# Computational notebook: a nanobody against an N-acetyltransferase

## The target and its surface

The target was an N-acetyltransferase from Paraflavitalea, and the sequence shown may be one domain of it. Enzymes of this kind move an acetyl group from acetyl-CoA onto an amine.

Target sequence: MQPIEIRYATLDDLEAIRALYHAVTLQGSGIARRTAEVTDQYIRSFIRKSLDQGIILVAQQSVSGELVAEVHTARMEPAVFSHVLSDLTIVVHPAFQQYGIGRNIFQALLKEVEDHHPGILRVELVAKESNERALKFYELLGFIKEGRFEKRIASDGGGFEADIPMAWFNPKYK

The binder was a nanobody, a single antibody domain that reaches its target mainly through three loops, CDR1, CDR2 and CDR3.

Starting nanobody sequence: DVQLVESGGGLVQPGGSLRLSCAASESISPLHQNAWYRQGPGEQRELVAVITSESKTKYADSVKGRFTISRDNAKNMVYLLMSNLRPEDTAVYYCNRGRSDPWGQGTQVTVSS

Backbone model:
């Protein structure tokens, strides 16, 4: 596998992030959005919000320049939640999902919180109950399950399933 | 918001050298890429140099071999060492992280005999 650079995204990455997200959505699920819901406005919005109030990282192949993973999260708006990063999304390009890139970029995110975000105590996410792989992945990274949101996400068959809220706590919080 | 403040510009003769500095108002993660841009009279702002999170560098063709971008993450500083300056290098120089930050006032470089 080519060398991978993990770095902050910039607004110049908009087209490349769109390509990554479309590859993920066209191969089925990897995020809750369908391809048509991944608009330039959506992508620009989460880049700006995460750079201003959070963290957004990309994994880029050193030779091709192609983006193979992206993770973003941002602070919640009200001041009482200013210690919380939420709205976390991670995508890994379908062709690169068995090389540990998702683990590497997520570990870089948590290290970034420890090294450069001492005011952040809590990083939170949700994963649907049926996504056992994601739930195990987050637990191996040190996330703890905190409950169940019953019937929160729709299933294609007309039913609903639970979302599982999980959190990681910054050991360097001051 | 991180504020980036450029300094180190001035009047210099052709063939001379200057070192520009970019100071950040708060600690900057080494995972950021940093860049220098310039804008000459009546021109659009153009990318001059980039330093990546792995400290690899890229330059506009017009400045290759003459300009060197560097950074000191411990001091929250980015530099542009400009040597063998030419009149066409006259511009206001700005630092930014891929057009993701507000633009500062920049620092004027004037190359004239």
């Amino acid at each position: 596998m080519q060398p991978i650079e993990i770095r902050y995204a910039t607004l110049d990455d908009l087209e490349a992030i769109r390509a990554l997200y479309h590859a993920v959505t066209l191969q089925g699920s990897g995020i809750a959005r369908r391809t048509a819901e991944v608009t330039d406005q959506y992508i620009r919005s989460f880049i700006r919000k995460s750079l201003d109030q959070g963290i957004i990282l990309v994994a880029q192949q050193s030779v091709s320049g192609e983006l193979v993973a992206e993770v973003h999260t941002a602070r919640m708006e009200p001041a009482v939640f200013s210690h919380v990063l939420s709205d976390l999304t991670i995508v890994v390009h379908p062709a690169f999902q068995q090389y540990g890139i998702g683990r590497n970029i997520f570990q870089a995110l948590l290290k970034e919180v420890e090294d450069h975000h001492p005011g952040i105590l809590r990083v939170e996410l949700v994963a649907k109950e049926s996504n056992e792989r994601a739930l195990k992945f987050y637990e191996l990274l040190g996330f703890i399950k905190e409950g169940r949101f019953e019937k929160r996400i729709a299933s294609d068959g007309g039913g609903f399933e639970a979302d599982i809220p999980m959190a990681w706590f910054n050991p360097k919080y001051k | 918001d991180v504020q980036l403040v450029e300094s180190g510009g001035g009047l210099v003769q052709p063939g001379g050298s200057l070192r520009l500095s970019c100071a950040a108002s708060e600690s900057i993660s080494p995972l950021h890429q940093n860049a220098w841009y310039r804008q000459g009279p009546g021109e659009q702002r153009e990318l001059v140099a980039v330093i990546t999170s792995e400290s690899k560098t890229k330059y506009a063709d017009s400045v290759k071999g003459r300009f060197t971008i560097s950074r000191d993450n411990a001091k929250n500083m980015v530099y542009l060492l400009m040597s063998n300056l030419r009149p066409e290098d006259t511009a206001v120089y700005y630092c930014n992280r891929g057009r993701s930050d507000p633009w500062g006032q920049g620092t004027q470089v004037t190359v004239s005999s």

Residues were numbered sequentially along each chain. Every structure and every verdict on binding below came from computation; nothing was measured in a laboratory.

The modelled site combined a strand, a helix face and nearby loops. The target's strand offered Glu5, Ile6, Arg7 and Tyr8, with Leu57 and Gln60 alongside. Its helices supplied Asp12, Leu51, Glu112 and His116, and Thr10 sat in a loop. The surface was therefore mixed: acidic spots, one basic residue, an aromatic ring and some greasy patches.

In the starting model, CDR1 lay over Tyr8 and reached Glu112 and His116, CDR2 met Glu5 and Ile6, and CDR3 placed the binder's Arg99 in a salt bridge with the target's Asp12. The starting nanobody was the first baseline.

## The CDR3 edge and the CDR1 tip

The first mutant carried Ser100Asp in CDR3, and its predicted affinity was about the same as the baseline's. Ser100 had only grazed the target's Thr10, Leu11 and Leu51, whereas Asp100 rested against Leu11. A charged side chain probably gains little from a greasy leucine. The baseline stayed as it was.

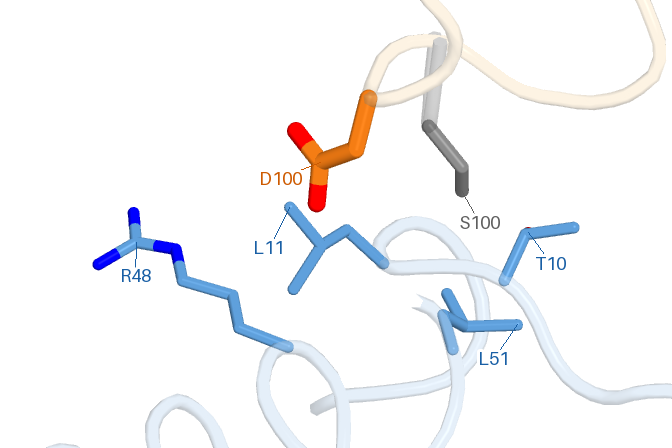
Close-up of Ser100Asp near the target's Thr10, Leu11, Arg48 and Leu51, with the old side chain gray, the new one orange and the target's residues blue. Dashes in these pictures mark polar contacts in a single prediction; the description keeps to bonds found in a majority of the models.

Ser29Ala, at the tip of CDR1, came next, and predicted affinity fell sharply. In the baseline, Ser29 hydrogen-bonded to the target's Glu112 and lay against His116. The model gave no reliable placement for Ala29, so its own contacts could not be read. The likely reason for the drop is the missing hydroxyl, since alanine cannot hydrogen-bond through its side chain. Ser29 was kept.

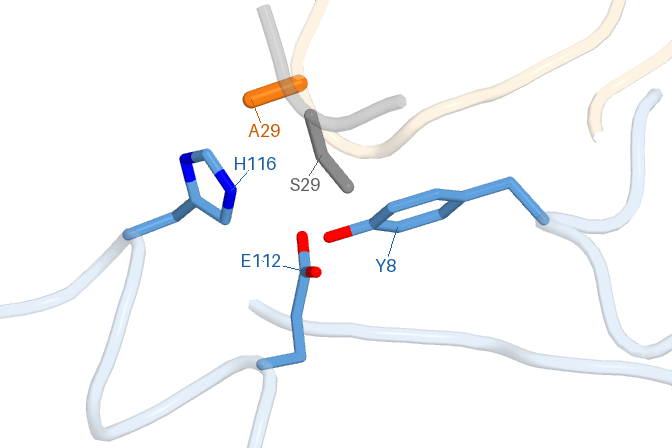
Close-up of Ser29Ala, laid onto the earlier design's pose, with the target's Tyr8, Glu112 and His116.

The mutant Ser29Glu + Pro30Ser + Leu31Ala altered three neighbors in CDR1, and the predicted effect was strongly negative. Besides the Ser29 contacts, the baseline had Pro30 just reaching His116, and Leu31 covering the target's Tyr8, Leu57 and Glu112 while sharing a backbone-to-backbone hydrogen bond with Tyr8. None of the replacements was placed reliably. Glutamate would bring negative charge toward Glu112 and alanine would shrink the greasy contact, but this mutant could not divide the blame. The baseline was unchanged.

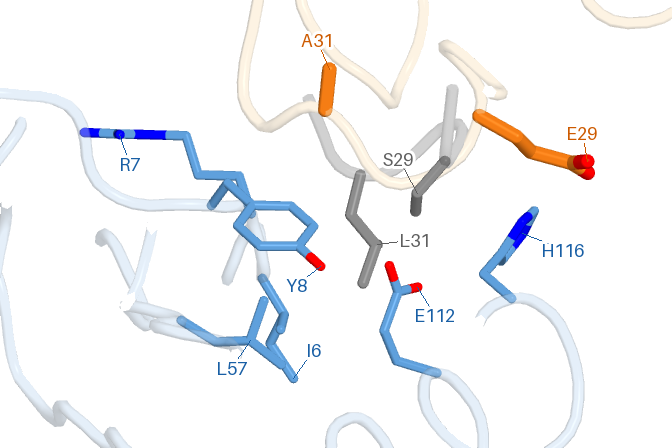
Close-up of Leu31Ala and Ser29Glu, laid onto the earlier design's pose, with the target's Ile6, Arg7, Tyr8, Leu57, Glu112 and His116.

## CDR2 beside Glu5, and the middle of CDR1

Glu54Asp shortened an acidic side chain in CDR2, and it was predicted to boost binding by a clear margin. Both the old and the new residue packed against the target's Glu5, and both put like charge close to it. The listed contacts therefore do not explain the gain, though the shorter side chain may simply fit better. Asp54 was carried forward into the new baseline.

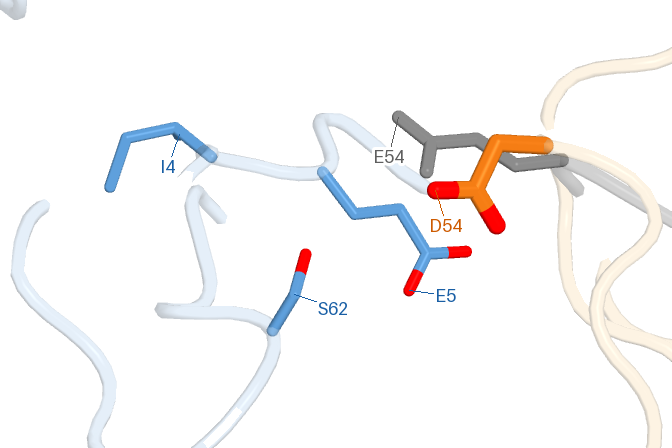
Close-up of Glu54Asp with the target's Ile4, Glu5 and Ser62.

On that baseline, Leu31Ala was tried by itself, and predicted affinity dropped by a large margin. Leu31 had covered the target's Tyr8, Leu57 and Glu112 and had bonded backbone to backbone with Tyr8; Ala31 had no dependable modelled position. The smaller side chain probably left too little greasy surface. This single substitution was enough to cause a large predicted loss, so Leu31 remained.

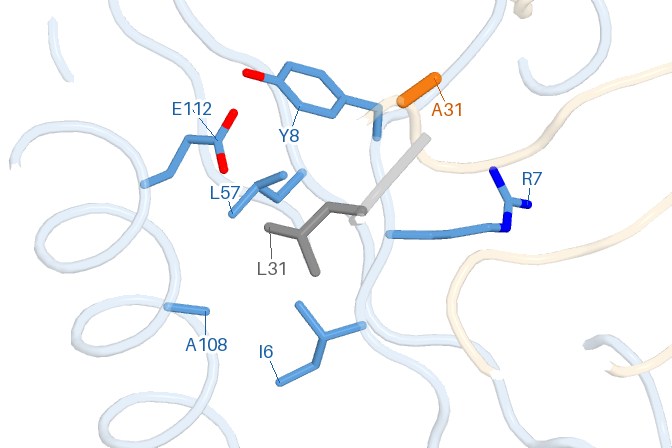
Close-up of Leu31Ala, laid onto the earlier design's pose, with the target's Ile6, Arg7, Tyr8, Leu57, Ala108 and Glu112.

Gln33Arg, in the middle of CDR1, had a clearly positive predicted effect. Gln33 had only packed against the target's Arg7. Arg33 kept that packing, formed a salt bridge with Glu5 and hydrogen-bonded to Gln60, although it also put two positive charges near each other at Arg7. The attraction to Glu5 plausibly outweighed that repulsion. Arg33 joined Asp54 in the baseline.

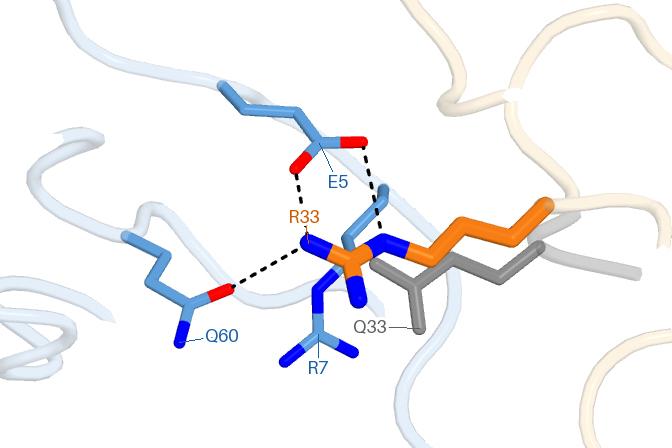
Close-up of Gln33Arg with the target's Glu5, Arg7 and Gln60.

Ser29Glu was then tested alone, and binding was predicted to diminish greatly. The baseline's Ser29 still hydrogen-bonded to the target's Glu112 and touched His116, while Glu29 could not be placed with confidence. Glutamate is larger than serine and carries the same charge as Glu112, which probably counted against it. The baseline kept Ser29.

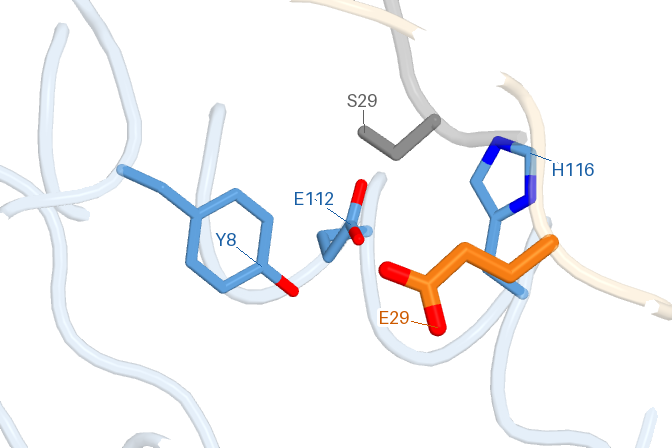
Close-up of Ser29Glu, laid onto the earlier design's pose, with the target's Tyr8, Glu112 and His116.

## CDR2 against Glu5 and Ile6

The next mutant joined Ser53Lys in CDR2 to Gly98Tyr + Ser100Arg in CDR3, and its predicted affinity fell steeply. Ser53 had been well anchored in the baseline: its backbone and its side chain each hydrogen-bonded to the target's Glu5, and its side chain also bonded to the backbone of Ile6. Lys53 merely skimmed both residues, and Asp54 was no longer close to Glu5. In CDR3, Tyr98 grazed Thr10 much as Gly98 had, while Arg100 gained a hydrogen bond to the backbone of Leu51. The lost CDR2 bonds may have outweighed that gain, but the mutant did not separate its parts. None of them was carried forward.

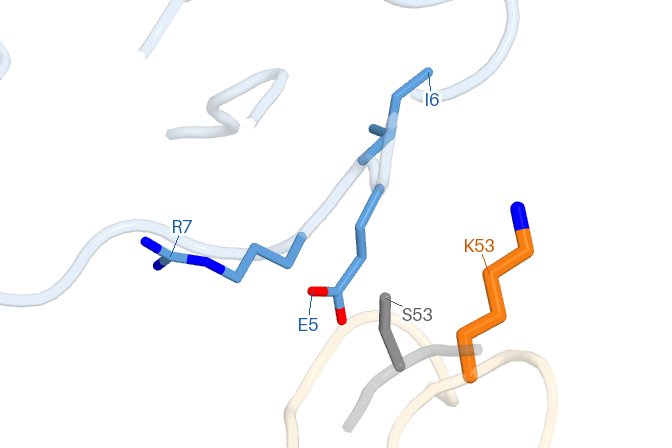
Close-up of Ser53Lys with the target's Glu5, Ile6 and Arg7.

Ser53Lys was also made alone, and the predicted effect was again strongly negative. The same bonds to the target's Glu5 and Ile6 disappeared, and Asp54 again moved away from Glu5. Lysine's positive charge might have been expected to suit Glu5, yet the model showed no salt bridge. The long side chain probably could not replace serine's compact bonding. Ser53 stayed.

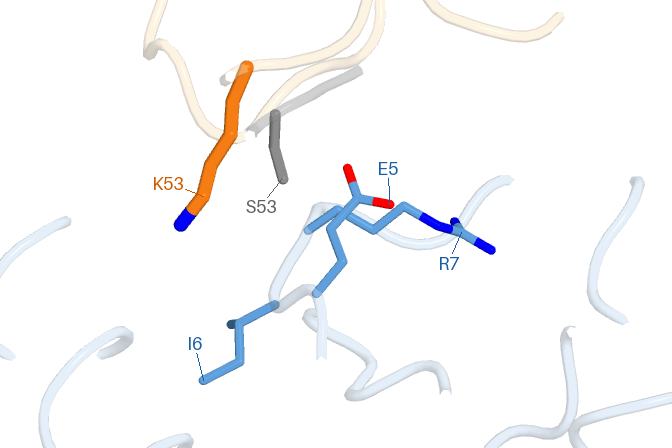
Close-up of Ser53Lys as a single substitution, with the target's Glu5, Ile6 and Arg7.

Asp54Gly stripped the side chain from the neighboring CDR2 position, and predicted affinity fell, though less drastically. Asp54 had packed on the target's Glu5 despite their matching charges; Gly54 hardly made contact. Removing the repulsion did not pay, perhaps because the packing went with it. Asp54 was retained.

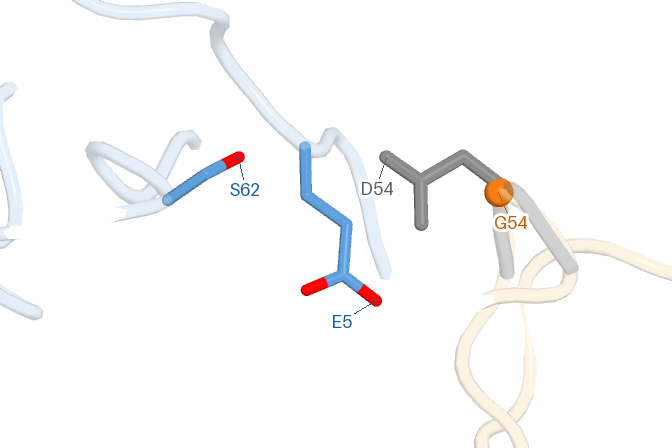
Close-up of Asp54Gly with the target's Glu5 and Ser62.

## CDR1 from its middle to its tip

Arg33Ser was predicted to diminish binding severely. In the baseline, Arg33 held its salt bridge with the target's Glu5, packed on Arg7 and hydrogen-bonded to Gln60. Ser33 received no trustworthy position. Serine is short and uncharged, so it could not form that salt bridge, which probably explains much of the loss. Arg33 remained in the baseline.

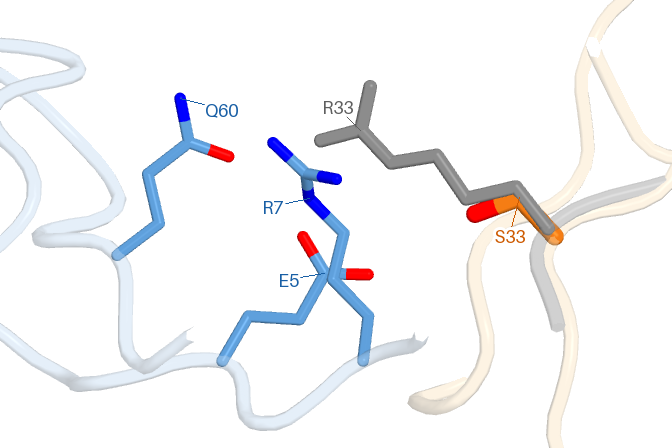
Close-up of Arg33Ser, laid onto the earlier design's pose, with the target's Glu5, Arg7 and Gln60.

Ser27Gly + Ser29Arg + Arg33Ser spread three substitutions along CDR1, and the predicted loss was large. Ser27 had brushed the target's His116, Ser29 had bonded to Glu112, and Arg33 had gripped Glu5; all three replacements lacked a confident placement. Arg33Ser alone had already produced a large drop, so the shares of Gly27 and Arg29 stayed unknown. The baseline did not change.

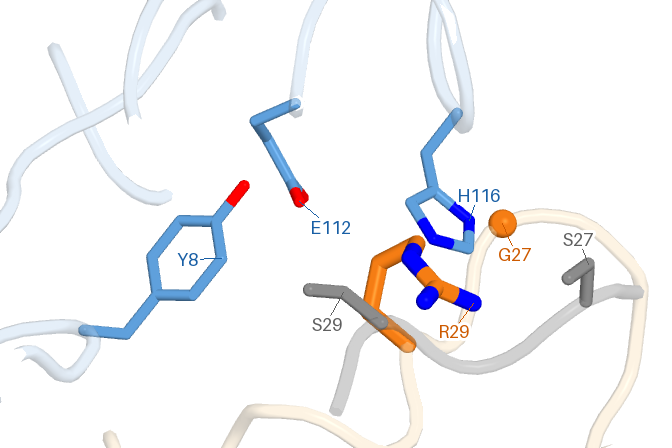
Close-up of Ser29Arg and Ser27Gly, laid onto the earlier design's pose, with the target's Tyr8, Glu112 and His116.

With Ser27Glu, predicted affinity held level. Ser27 had only brushed the target's His116, and Glu27 packed on it more fully. That added contact brought no predicted benefit, which suggests that this edge of the loop mattered little. Ser27 stayed in the baseline.

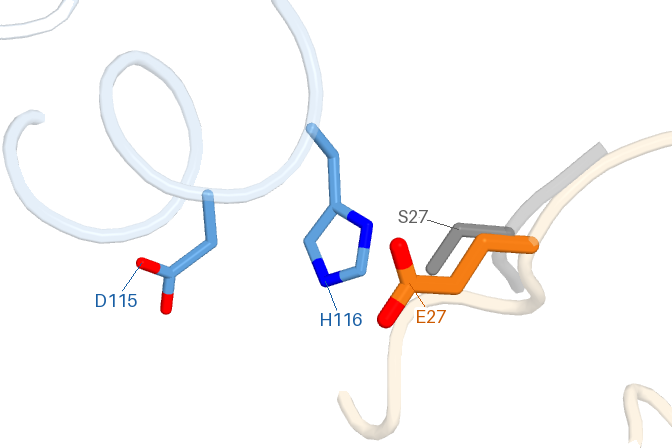
Close-up of Ser27Glu with the target's Asp115 and His116.

## CDR1 over Tyr8, and CDR3 beside Leu51

His32Tyr + Gly98Tyr + Ser100Arg combined one CDR1 substitution with two in CDR3, and binding was predicted to improve clearly. Tyr32 packed on the target's Tyr8 as His32 had, one aromatic ring replacing another. Tyr98 still only grazed Thr10. Arg100 gained a hydrogen bond to the backbone of Leu51, and the unchanged Arg99 regained the salt bridge with Asp12 seen in the starting model. The new polar and charged contacts probably helped, but the gain belonged to the set, not to any one member. All three substitutions were carried forward with Arg33 and Asp54.

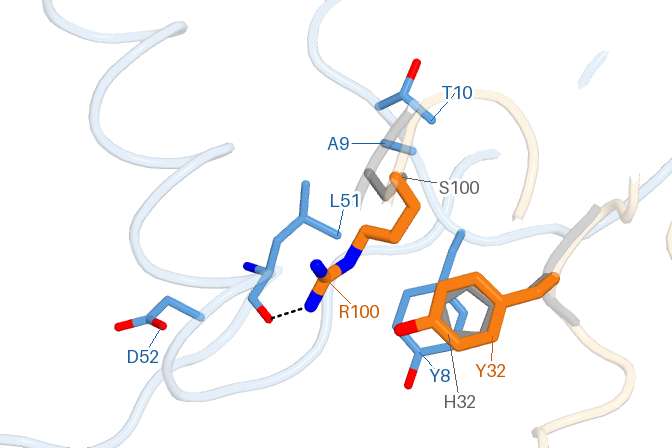
Close-up of Ser100Arg and His32Tyr with the target's Tyr8, Ala9, Thr10, Leu51 and Asp52.

Ser29Leu + Tyr32Arg + Arg100Lys was next, and its predicted affinity collapsed relative to this baseline. The residues replaced had bonded to the target's Glu112, packed on Tyr8 and bonded to the backbone of Leu51, respectively. No replacement was placed reliably. Leucine lacks serine's hydroxyl and arginine lacks tyrosine's ring, so either could have hurt, while lysine at least kept the positive charge. The mutant left those effects tangled, and the baseline stood.

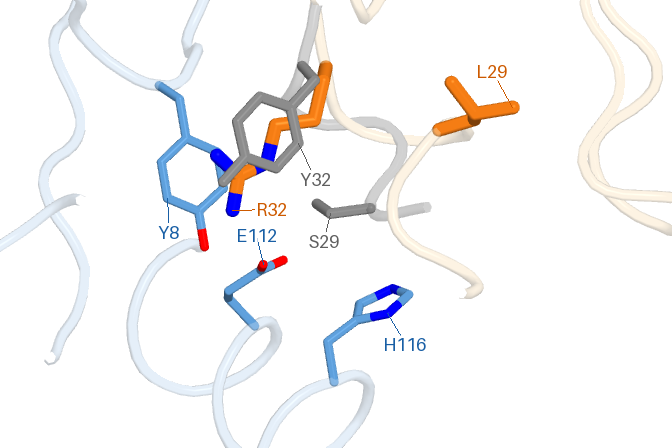
Close-up of Tyr32Arg and Ser29Leu, laid onto the earlier design's pose, with the target's Tyr8, Glu112 and His116.

## The Glu112 side and the Glu5 strand

Ser29Lys had a strongly negative predicted effect, even though its modelled contacts looked favorable. Lys29 formed a salt bridge with the target's Glu112 and still packed on His116, where Ser29 had offered a hydrogen bond and similar packing. The contacts do not explain this result. Lysine's greater bulk may have been a poor fit. Ser29 was kept.

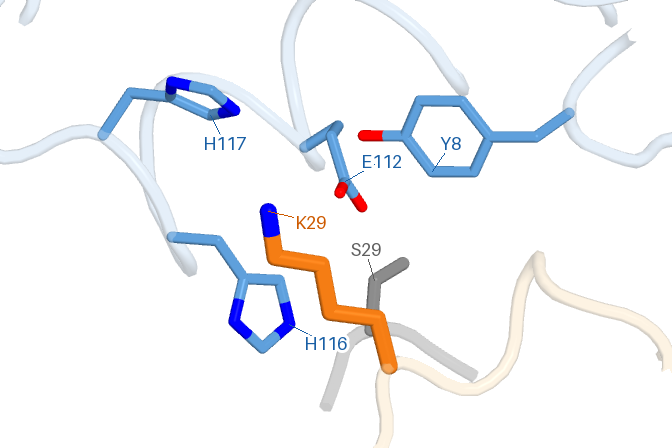
Close-up of Ser29Lys with the target's Tyr8, Glu112, His116 and His117.

Ser53Gln, in CDR2, brought another large fall in predicted affinity. Gln53 still packed on the target's Glu5 but lost the hydrogen bonds that Ser53 had made to Glu5 and to the backbone of Ile6. Glutamine is polar too, so polarity alone was evidently not enough; its larger size may have disturbed the close fit. Ser53 remained.

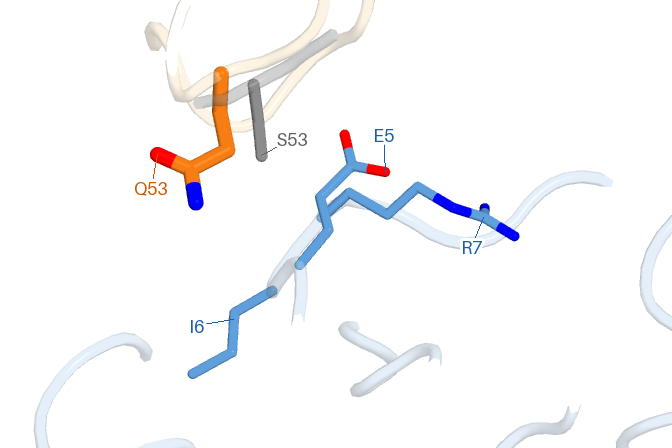
Close-up of Ser53Gln with the target's Glu5, Ile6 and Arg7.

Ser27Ile + Leu31Phe + Arg33Ser again changed CDR1 at several points, and binding was predicted to weaken greatly. Leu31 had covered the target's Ile6, Tyr8, Leu57 and Glu112, and Arg33 had paired with Glu5. None of the new residues had a dependable position. Losing arginine's charge probably contributed, as Arg33Ser had been costly alone on an earlier baseline, but the effects of Ile27 and Phe31 could not be isolated. The baseline was left intact.

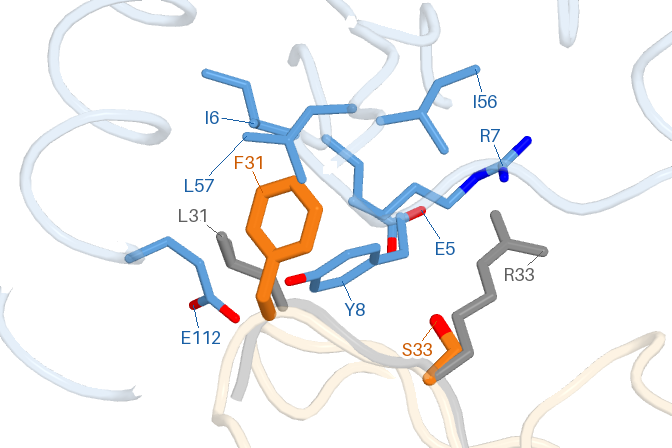
Close-up of Leu31Phe and Arg33Ser, laid onto the earlier design's pose, with the target's Glu5, Ile6, Arg7, Tyr8, Ile56, Leu57 and Glu112.

## The complete interface

The best design overall was the baseline carrying His32Tyr + Gln33Arg + Glu54Asp + Gly98Tyr + Ser100Arg. Its predicted affinity was far above that of the starting nanobody, and its modelled interface was held with moderate confidence.

Final nanobody sequence: DVQLVESGGGLVQPGGSLRLSCAASESISPLYRNAWYRQGPGEQRELVAVITSDSKTKYADSVKGRFTISRDNAKNMVYLLMSNLRPEDTAVYYCNRYRRDPWGQGTQVTVSS

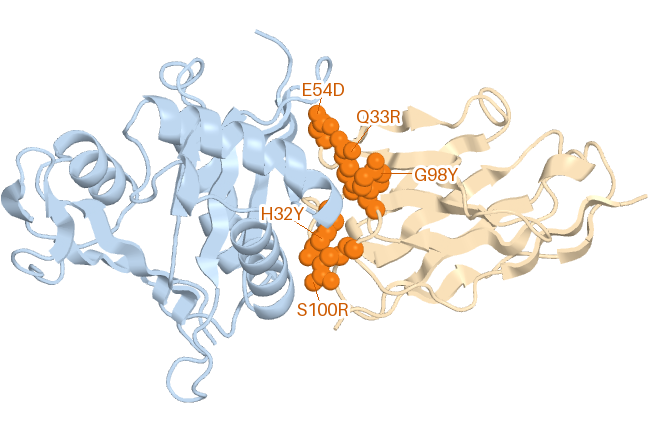
The whole final complex, with the target pale blue, the binder pale orange and the side chains that differ from the start shown as orange spheres.

## What this target wants from a binder

The predictions favored a compact serine at binder position 29, facing the target's Glu112 and His116. Alanine, glutamate and lysine each brought a large predicted loss alone; arginine and leucine failed only in combinations, so their own effects are less certain. A small side chain with a hydroxyl fits this pattern, and a salt bridge to Glu112 was no substitute.

Position 31 favored a greasy leucine over the target's Tyr8 and Leu57. Alanine was too small by prediction, while phenylalanine was never tested alone. At position 33, the predictions favored a long, positively charged arginine that could pair with Glu5 and reach Gln60. Glutamine was weaker, and serine was much worse than arginine.

In CDR2, serine at position 53 was favored for its hydrogen bonds to Glu5 and the backbone of Ile6; lysine and glutamine were both poor by prediction. Aspartate was preferred to glutamate or glycine at position 54, although the contacts do not show why it beat glutamate.

Tyrosine at 32, tyrosine at 98 and arginine at 100 were favored as a group, with their individual shares unresolved. Arg99, never varied, offered a salt bridge to Asp12 worth preserving. Position 27 appeared tolerant of glutamate, and aspartate at 100 made no difference in the starting nanobody.

For this target, then, the predictions favored compact, hydrogen-bonding serines at 29 and 53, a greasy leucine at 31 and positive charge facing Glu5 and Asp12. They advised against bulk at the two serines, and against trimming Leu31 or Arg33. They also gave a more general warning: an attractive new contact, such as the one Lys29 made with Glu112, did not guarantee better predicted binding.